The target, the transcriptional regulator MraZ from Acidobacteriota: MATRLRGHAEARIDEKGRLKMPSVFKKNLESTYGSTLFVTALTDEYLQIYPVQVWEEIEARVNALGTMNPLKRKFLTRANRCGAEVEMDGQGRVSIKPTQRGQVGIAQDVVLIGCTDHIEMWPSEKITALDGEDDFTAEDFMTLGI

The starting minibinder, 73 residues long: SLSEEELEELIEILILILLFRGTPVFGSTRESYKRFIRRNPEKVIRLYRKQVESEEDFRRFMRMMRKFLRENS

Here is the predicted structure of the unmutated complex.
């Protein structure tokens, strides 16, 4: 299976606000999904970079949830208010909006972490924040059957 | 006792909590969600508290959670 986004890479945002996608992630994205991405901030700690097809599946799943759930509207509103669809160019550059960078505290140096079907982009100084009470562990994933 | 509608609401809350944390949610079953809540009730409560703003919504969630735990412990 060469389709999973795995591992990590250091990267930088250039003076024009563009991330240069590390080649390992660029190749996987191009081979499996394409160059259209959805970048959002579901938390204040890091940005999520989704292949647009993966994001569309998440949206479909959330839209199918009951309307009584108070988090449904919050999720969709935050994801779209903080998010932007963006195209990765042929050299692997991805524009990251200043408001998105400000929201999670990104200046120039970032670490990208592969998360199977999407990428997390962390400010480099925050990456040492590891398994807190709120993190989902490997045991949690086993319990969930994923 | 916990109704089917209340159980569905608890499971949907967990799904959204997972999505806010960027956790893949495809492949999980109804039983796997129930098992996770049963084994990790304090984590689910803590994460919901951080997302919900309404005190009324949190109290309603806590009533459903307490019913769930009594019936599934």

The site offered two hydrophobic patches, one around target I58, L71 and F75, the other around target F136, F141 and L144, beside the acidic D134, D135 and D140. The binder's first helix reached both, while its second and third helices lay against the F136 side and the third continued toward target L71. All structures and binding effects here were computational predictions, with no experimental measurements behind them.

Round one combined the binder mutations F20->H and R21->E, and was predicted to be deleterious. F20 had rested on target K74 and F75, and R21 had formed a salt bridge with target D135. The variant could not be placed reliably, but a more polar ring and a reversed charge were both plausible liabilities.

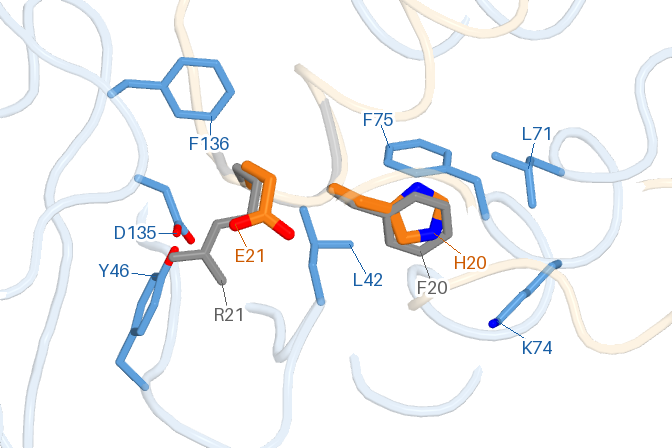
F20->H and R21->E near target Y46, K74, F75, D135 and F136, with old side chains gray, new ones orange and target residues blue. Dashes in these pictures mark polar contacts in a single prediction; the text goes by what most predictions agree on, which may be fewer bonds.

In round two, T23->I with E53->D was predicted to be beneficial, and the pair entered the parent sequence. In the loop after the first helix, T23 had touched target F141, whereas isoleucine reached F136 as well. Neither acid at position 53 held a steady contact, so the added hydrophobic packing was the likelier explanation.

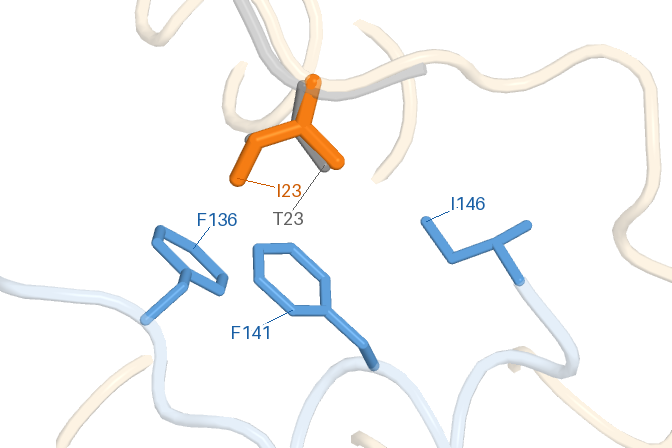
T23->I beside target F136, F141 and I146.

Round three paired F20->M with L47->Q, a combination predicted to be deleterious. Methionine kept target F75 but traded K74 for L71. In the third helix, glutamine stayed on target F136 and added a hydrogen bond to the D134 backbone. Losing the aromatic ring may have mattered, though binder R21 also lost its backbone hydrogen bond to target Y46.

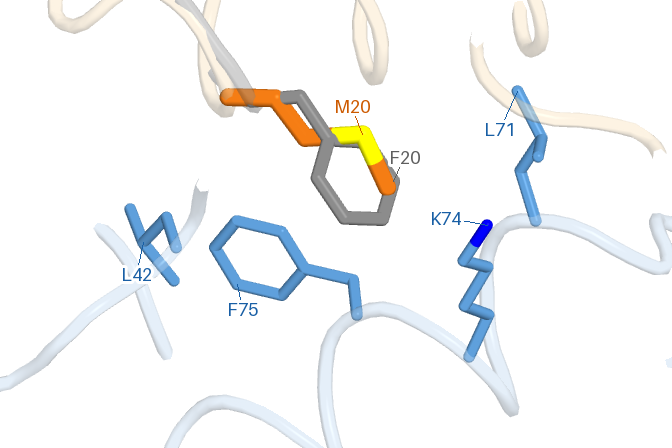
F20->M among target L42, L71, K74 and F75.

G22->I and F36->Q, in round four, were predicted to be strongly deleterious, and no dependable binding pose emerged. The backbone of G22 had hydrogen-bonded to target H118, and a branched side chain might have strained that loop. Glutamine, meanwhile, replaced a second-helix ring that had nestled among target F136, D140, T143 and L144.

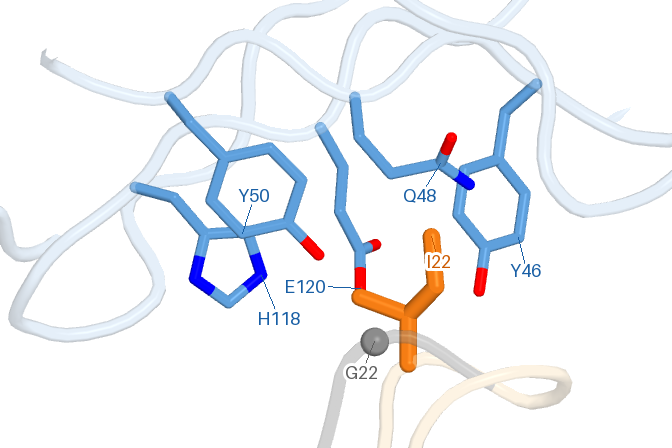
G22->I near target Y46, H118 and E120.

For round five, the mutations were F36->R and K50->H, and their effect was predicted to be deleterious. Arginine formed a salt bridge with target D140, but binder S28 and R35 lost their hydrogen bonds to the target backbone. Position 50 only grazed target K74 either way, suggesting that a charge pair was a poor substitute for the ring at 36.

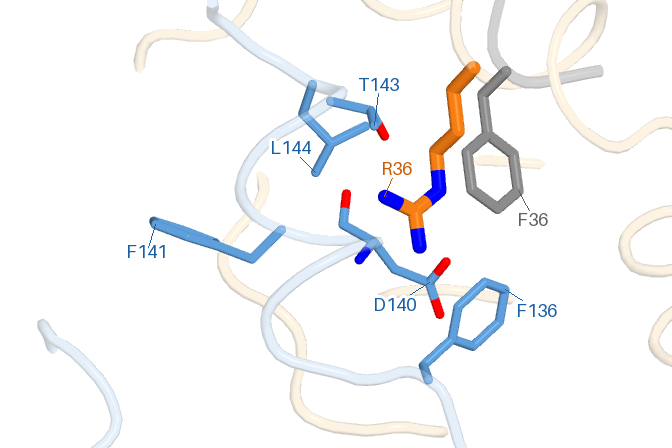
F36->R among target F136, D140, T143 and L144.

Round six brought L16->R and K43->L, predicted together to be strongly deleterious. The model found no convincing pose. L16 had lain among target V62, L65, L71, K72 and F75, mostly nonpolar surroundings that would be expected to resist a charge. K43 had made a salt bridge with target D140, which leucine could not supply.

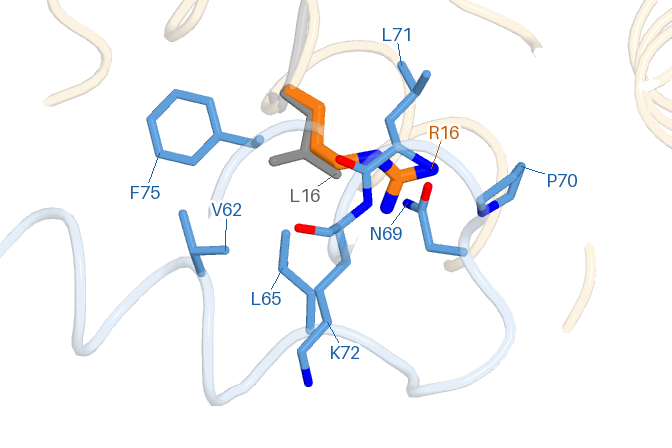
L16->R, laid onto the earlier design's pose, among target V62, L65, L71, K72 and F75.

In round seven, I13->H and L14->F were predicted to be neutral. Both first-helix positions had been marginal to the interface. Histidine now hydrogen-bonded to target N69 and phenylalanine leaned on target L144, but binder R39 and Q51 lost hydrogen bonds, perhaps offsetting those gains. The parent sequence stayed unchanged.

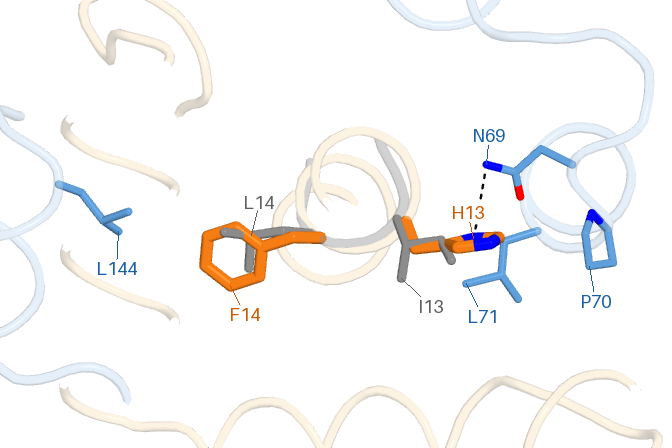
I13->H and L14->F beside target N69, P70, L71 and L144.

K43->V with Q51->W made up round eight and was predicted to be deleterious. Valine exchanged the polar bonds to target D135 and D140 for contact with F136. Tryptophan lay against target K74, giving up glutamine's side-chain hydrogen bond to it and its packing on L71. Either exchange could have been responsible.

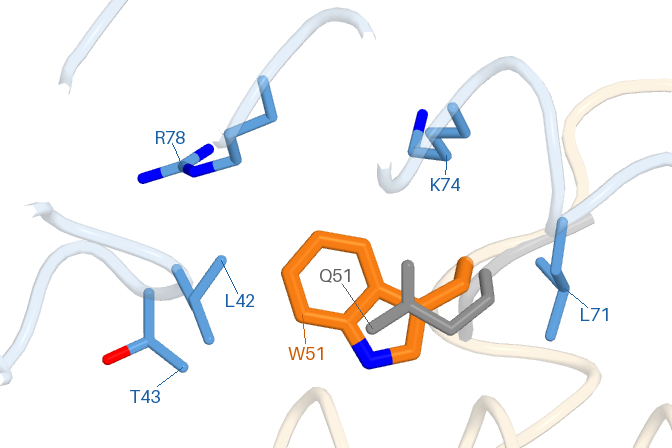
Q51->W near target L42, L71, K74 and R78.

Round nine tested E9->Y and L16->V, which were predicted to be beneficial and were carried forward. Tyrosine only brushed target M68. Valine kept target L71 and F75 while withdrawing from V62, L65 and K72, and binder D53 gained a salt bridge with target K74. A smaller side chain may have let the helix settle better, though the contacts alone did not establish that.

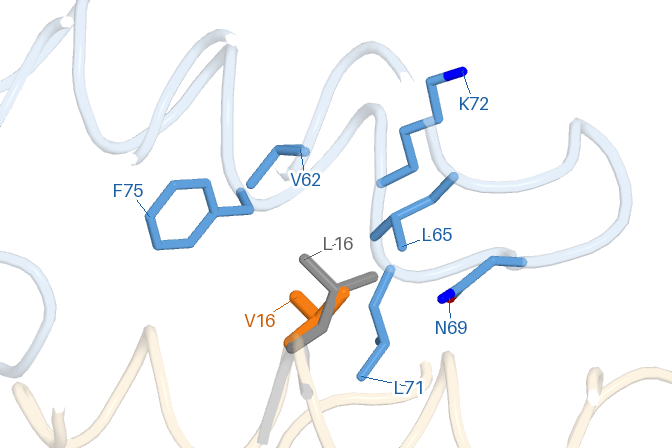
L16->V among target V62, L65, L71 and F75.

The round ten mutations, R21->S and Y48->M, were predicted to be beneficial, and both joined the parent sequence. Serine gave up the salt bridge to target D135 but kept the backbone hydrogen bond to Y46 and the contact with F136. Methionine stayed on target L71 and released P70, which binder I13 picked up. These contacts did not readily explain the gain, but they suggested that position 21 needed no positive charge.

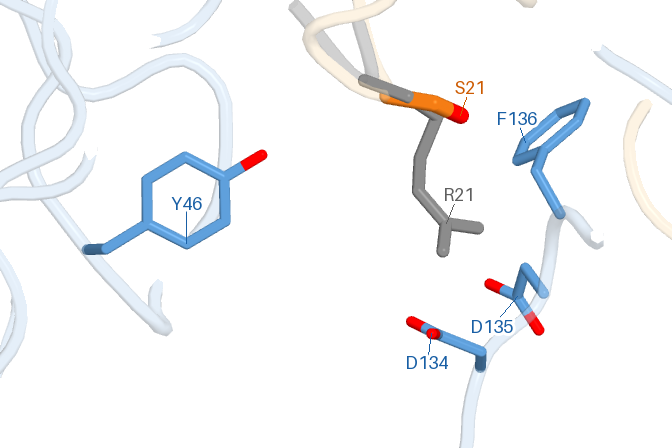
R21->S beside target Y46, D134, D135 and F136.

In round eleven, V16->F plus I23->Y was predicted to be strongly deleterious. Phenylalanine spread onto target V62, L65, N69 and K72, while tyrosine touched the same target rings as isoleucine had. However, binder E12 lost its hydrogen bond to target N69, and binder L19 left target I58. The added bulk probably disturbed the seating of the first helix.

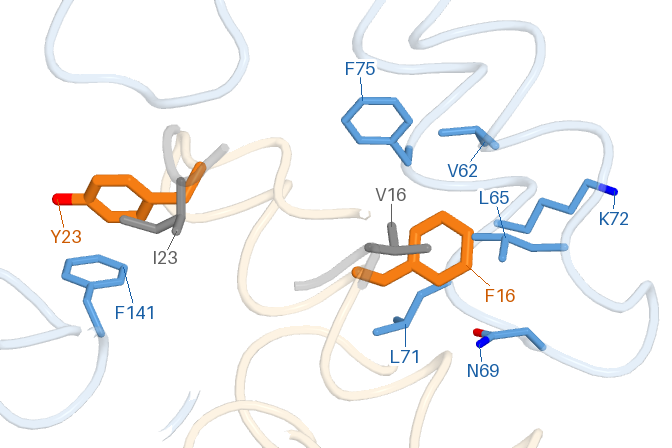
V16->F and I23->Y with target V62, L65, L71, F75 and F141.

V16->T and S28->A followed in round twelve, with an effect predicted to be deleterious. Threonine, close to valine in shape but polar, hydrogen-bonded to target N69 and lost F75. In the binder's loop, alanine lacked the hydroxyl that had bonded to the backbone of target L144. Each mutation thus removed a plausibly useful contact.

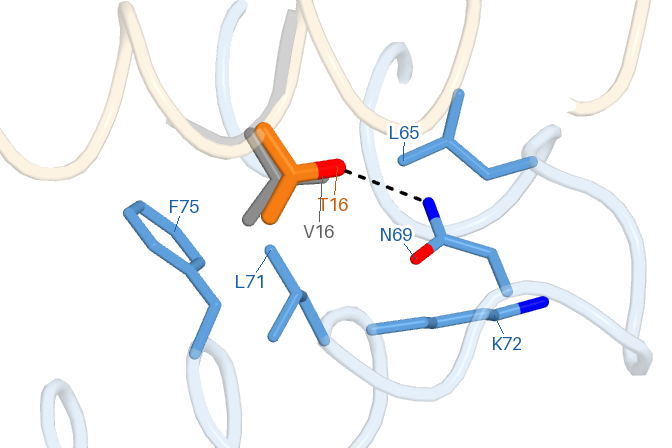
V16->T near target N69, L71 and F75.

Round thirteen, F26->L with K43->F, was predicted to be neutral and was not adopted. Leucine covered target E57 and I58 as the loop's phenylalanine had. At position 43, the new ring met target F136 in place of the bonds to D135 and D140. That salt bridge therefore seemed replaceable, at least by a large aromatic group.

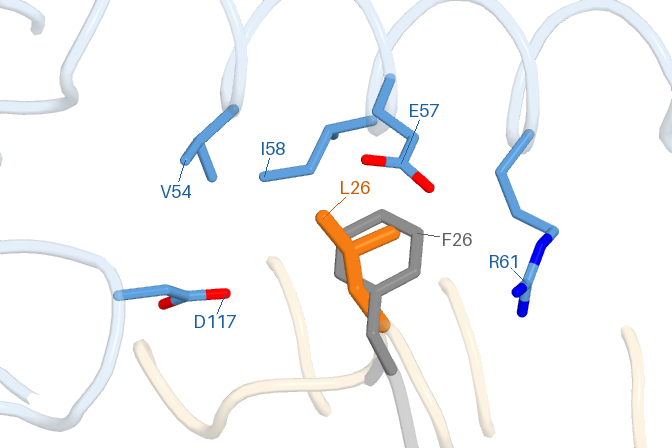
F26->L beside target E57, I58 and R61.

In round fourteen, the pairing of F36->D and D53->K was predicted to be deleterious. Aspartate retained only target L144 from the ring's former neighbors and brought a negative charge toward target D140. Lysine at 53 lost the salt bridge with target K74. Poorer packing and like-charge repulsion could both have contributed.

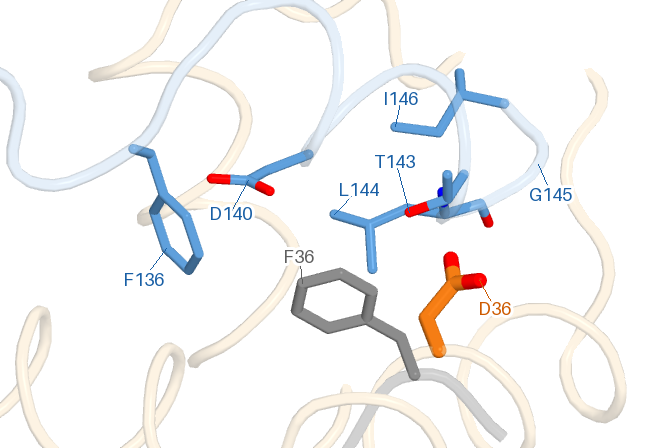
F36->D among target F136, D140, T143 and L144.

L18->M and F26->L, in round fifteen, were predicted to be neutral, leaving the parent sequence as it was. Methionine took over leucine's contacts with target F136 and L144, and leucine at 26 again lay on target E57 and I58. Both positions appeared to tolerate a conservative hydrophobic exchange.

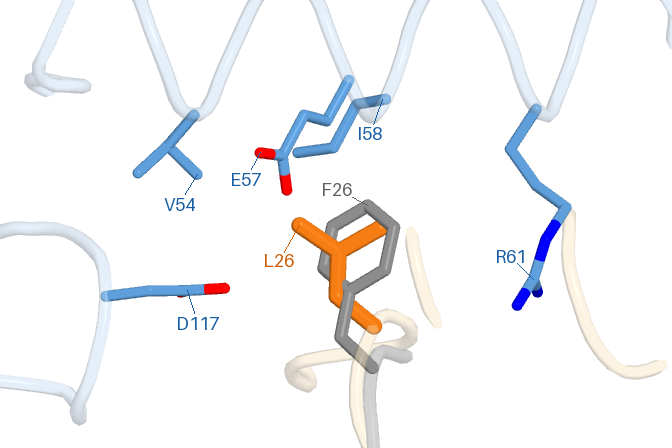
F26->L near target V54, E57 and I58.

Round sixteen exchanged basic residues through R39->K and K50->R, and was predicted to be neutral, so neither was kept. Lysine traded a hydrogen bond to target T143 for a salt bridge with E139. Arginine gave position 50, previously without a steady partner, a salt bridge with target D135. Binder S21, however, lost its backbone bond to target Y46, and the new charge pairs brought no net gain.

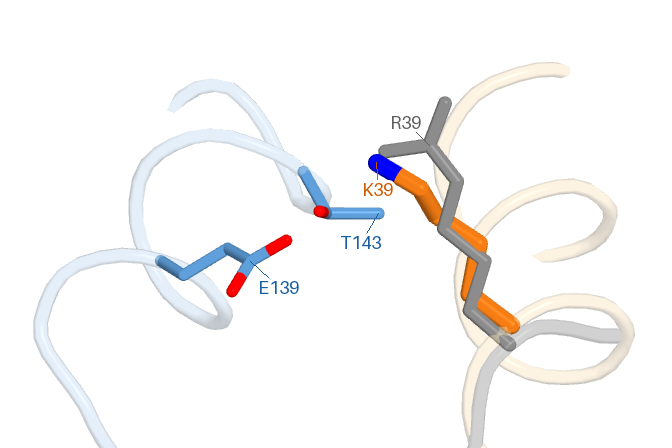
R39->K beside target E139 and T143.

The best design was therefore the one from round ten, carrying E9->Y, L16->V, R21->S, T23->I, Y48->M and E53->D. It was predicted to bind far better than the starting design, with a confidently modelled interface.

Its sequence: SLSEEELEYLIEILIVILLFSGIPVFGSTRESYKRFIRRNPEKVIRLMRKQVDSEEDFRRFMRMMRKFLRENS

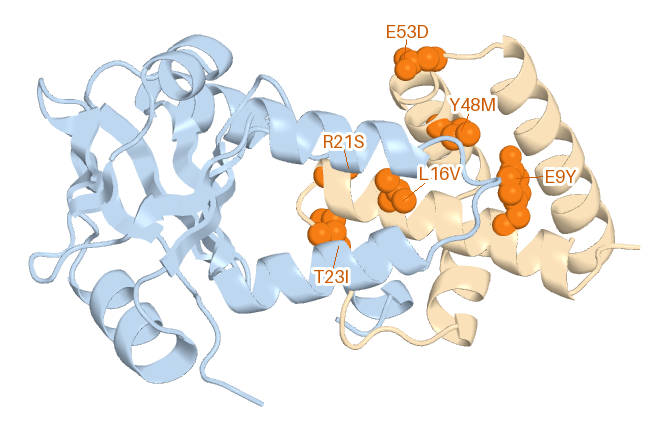
The whole final complex, with the target pale blue, the binder pale orange and side chains that differ from the start as orange spheres.

What the predictions favored, bearing in mind that mutations always came in pairs, was well-fitted nonpolar coverage of both patches. Around target I58, L71 and F75, that meant a compact hydrophobic residue at binder position 16, phenylalanine at 20, and support from L19, M48 and phenylalanine or leucine at 26. Around target F136, F141 and L144, it meant phenylalanine at 36, isoleucine at 23 and leucine or methionine at 18.

At the edges, the favored design kept glycine at 22, serine at 21 and 28 for bonds to target Y46 and L144, glutamine at 51, and an acid at 53 facing target K74. Extra salt bridges to the target's acidic stretch offered no evident advantage. The predictions argued against charged, polar or aromatic residues at 16, polar or charged residues at 36, and giving up the phenylalanine at 20.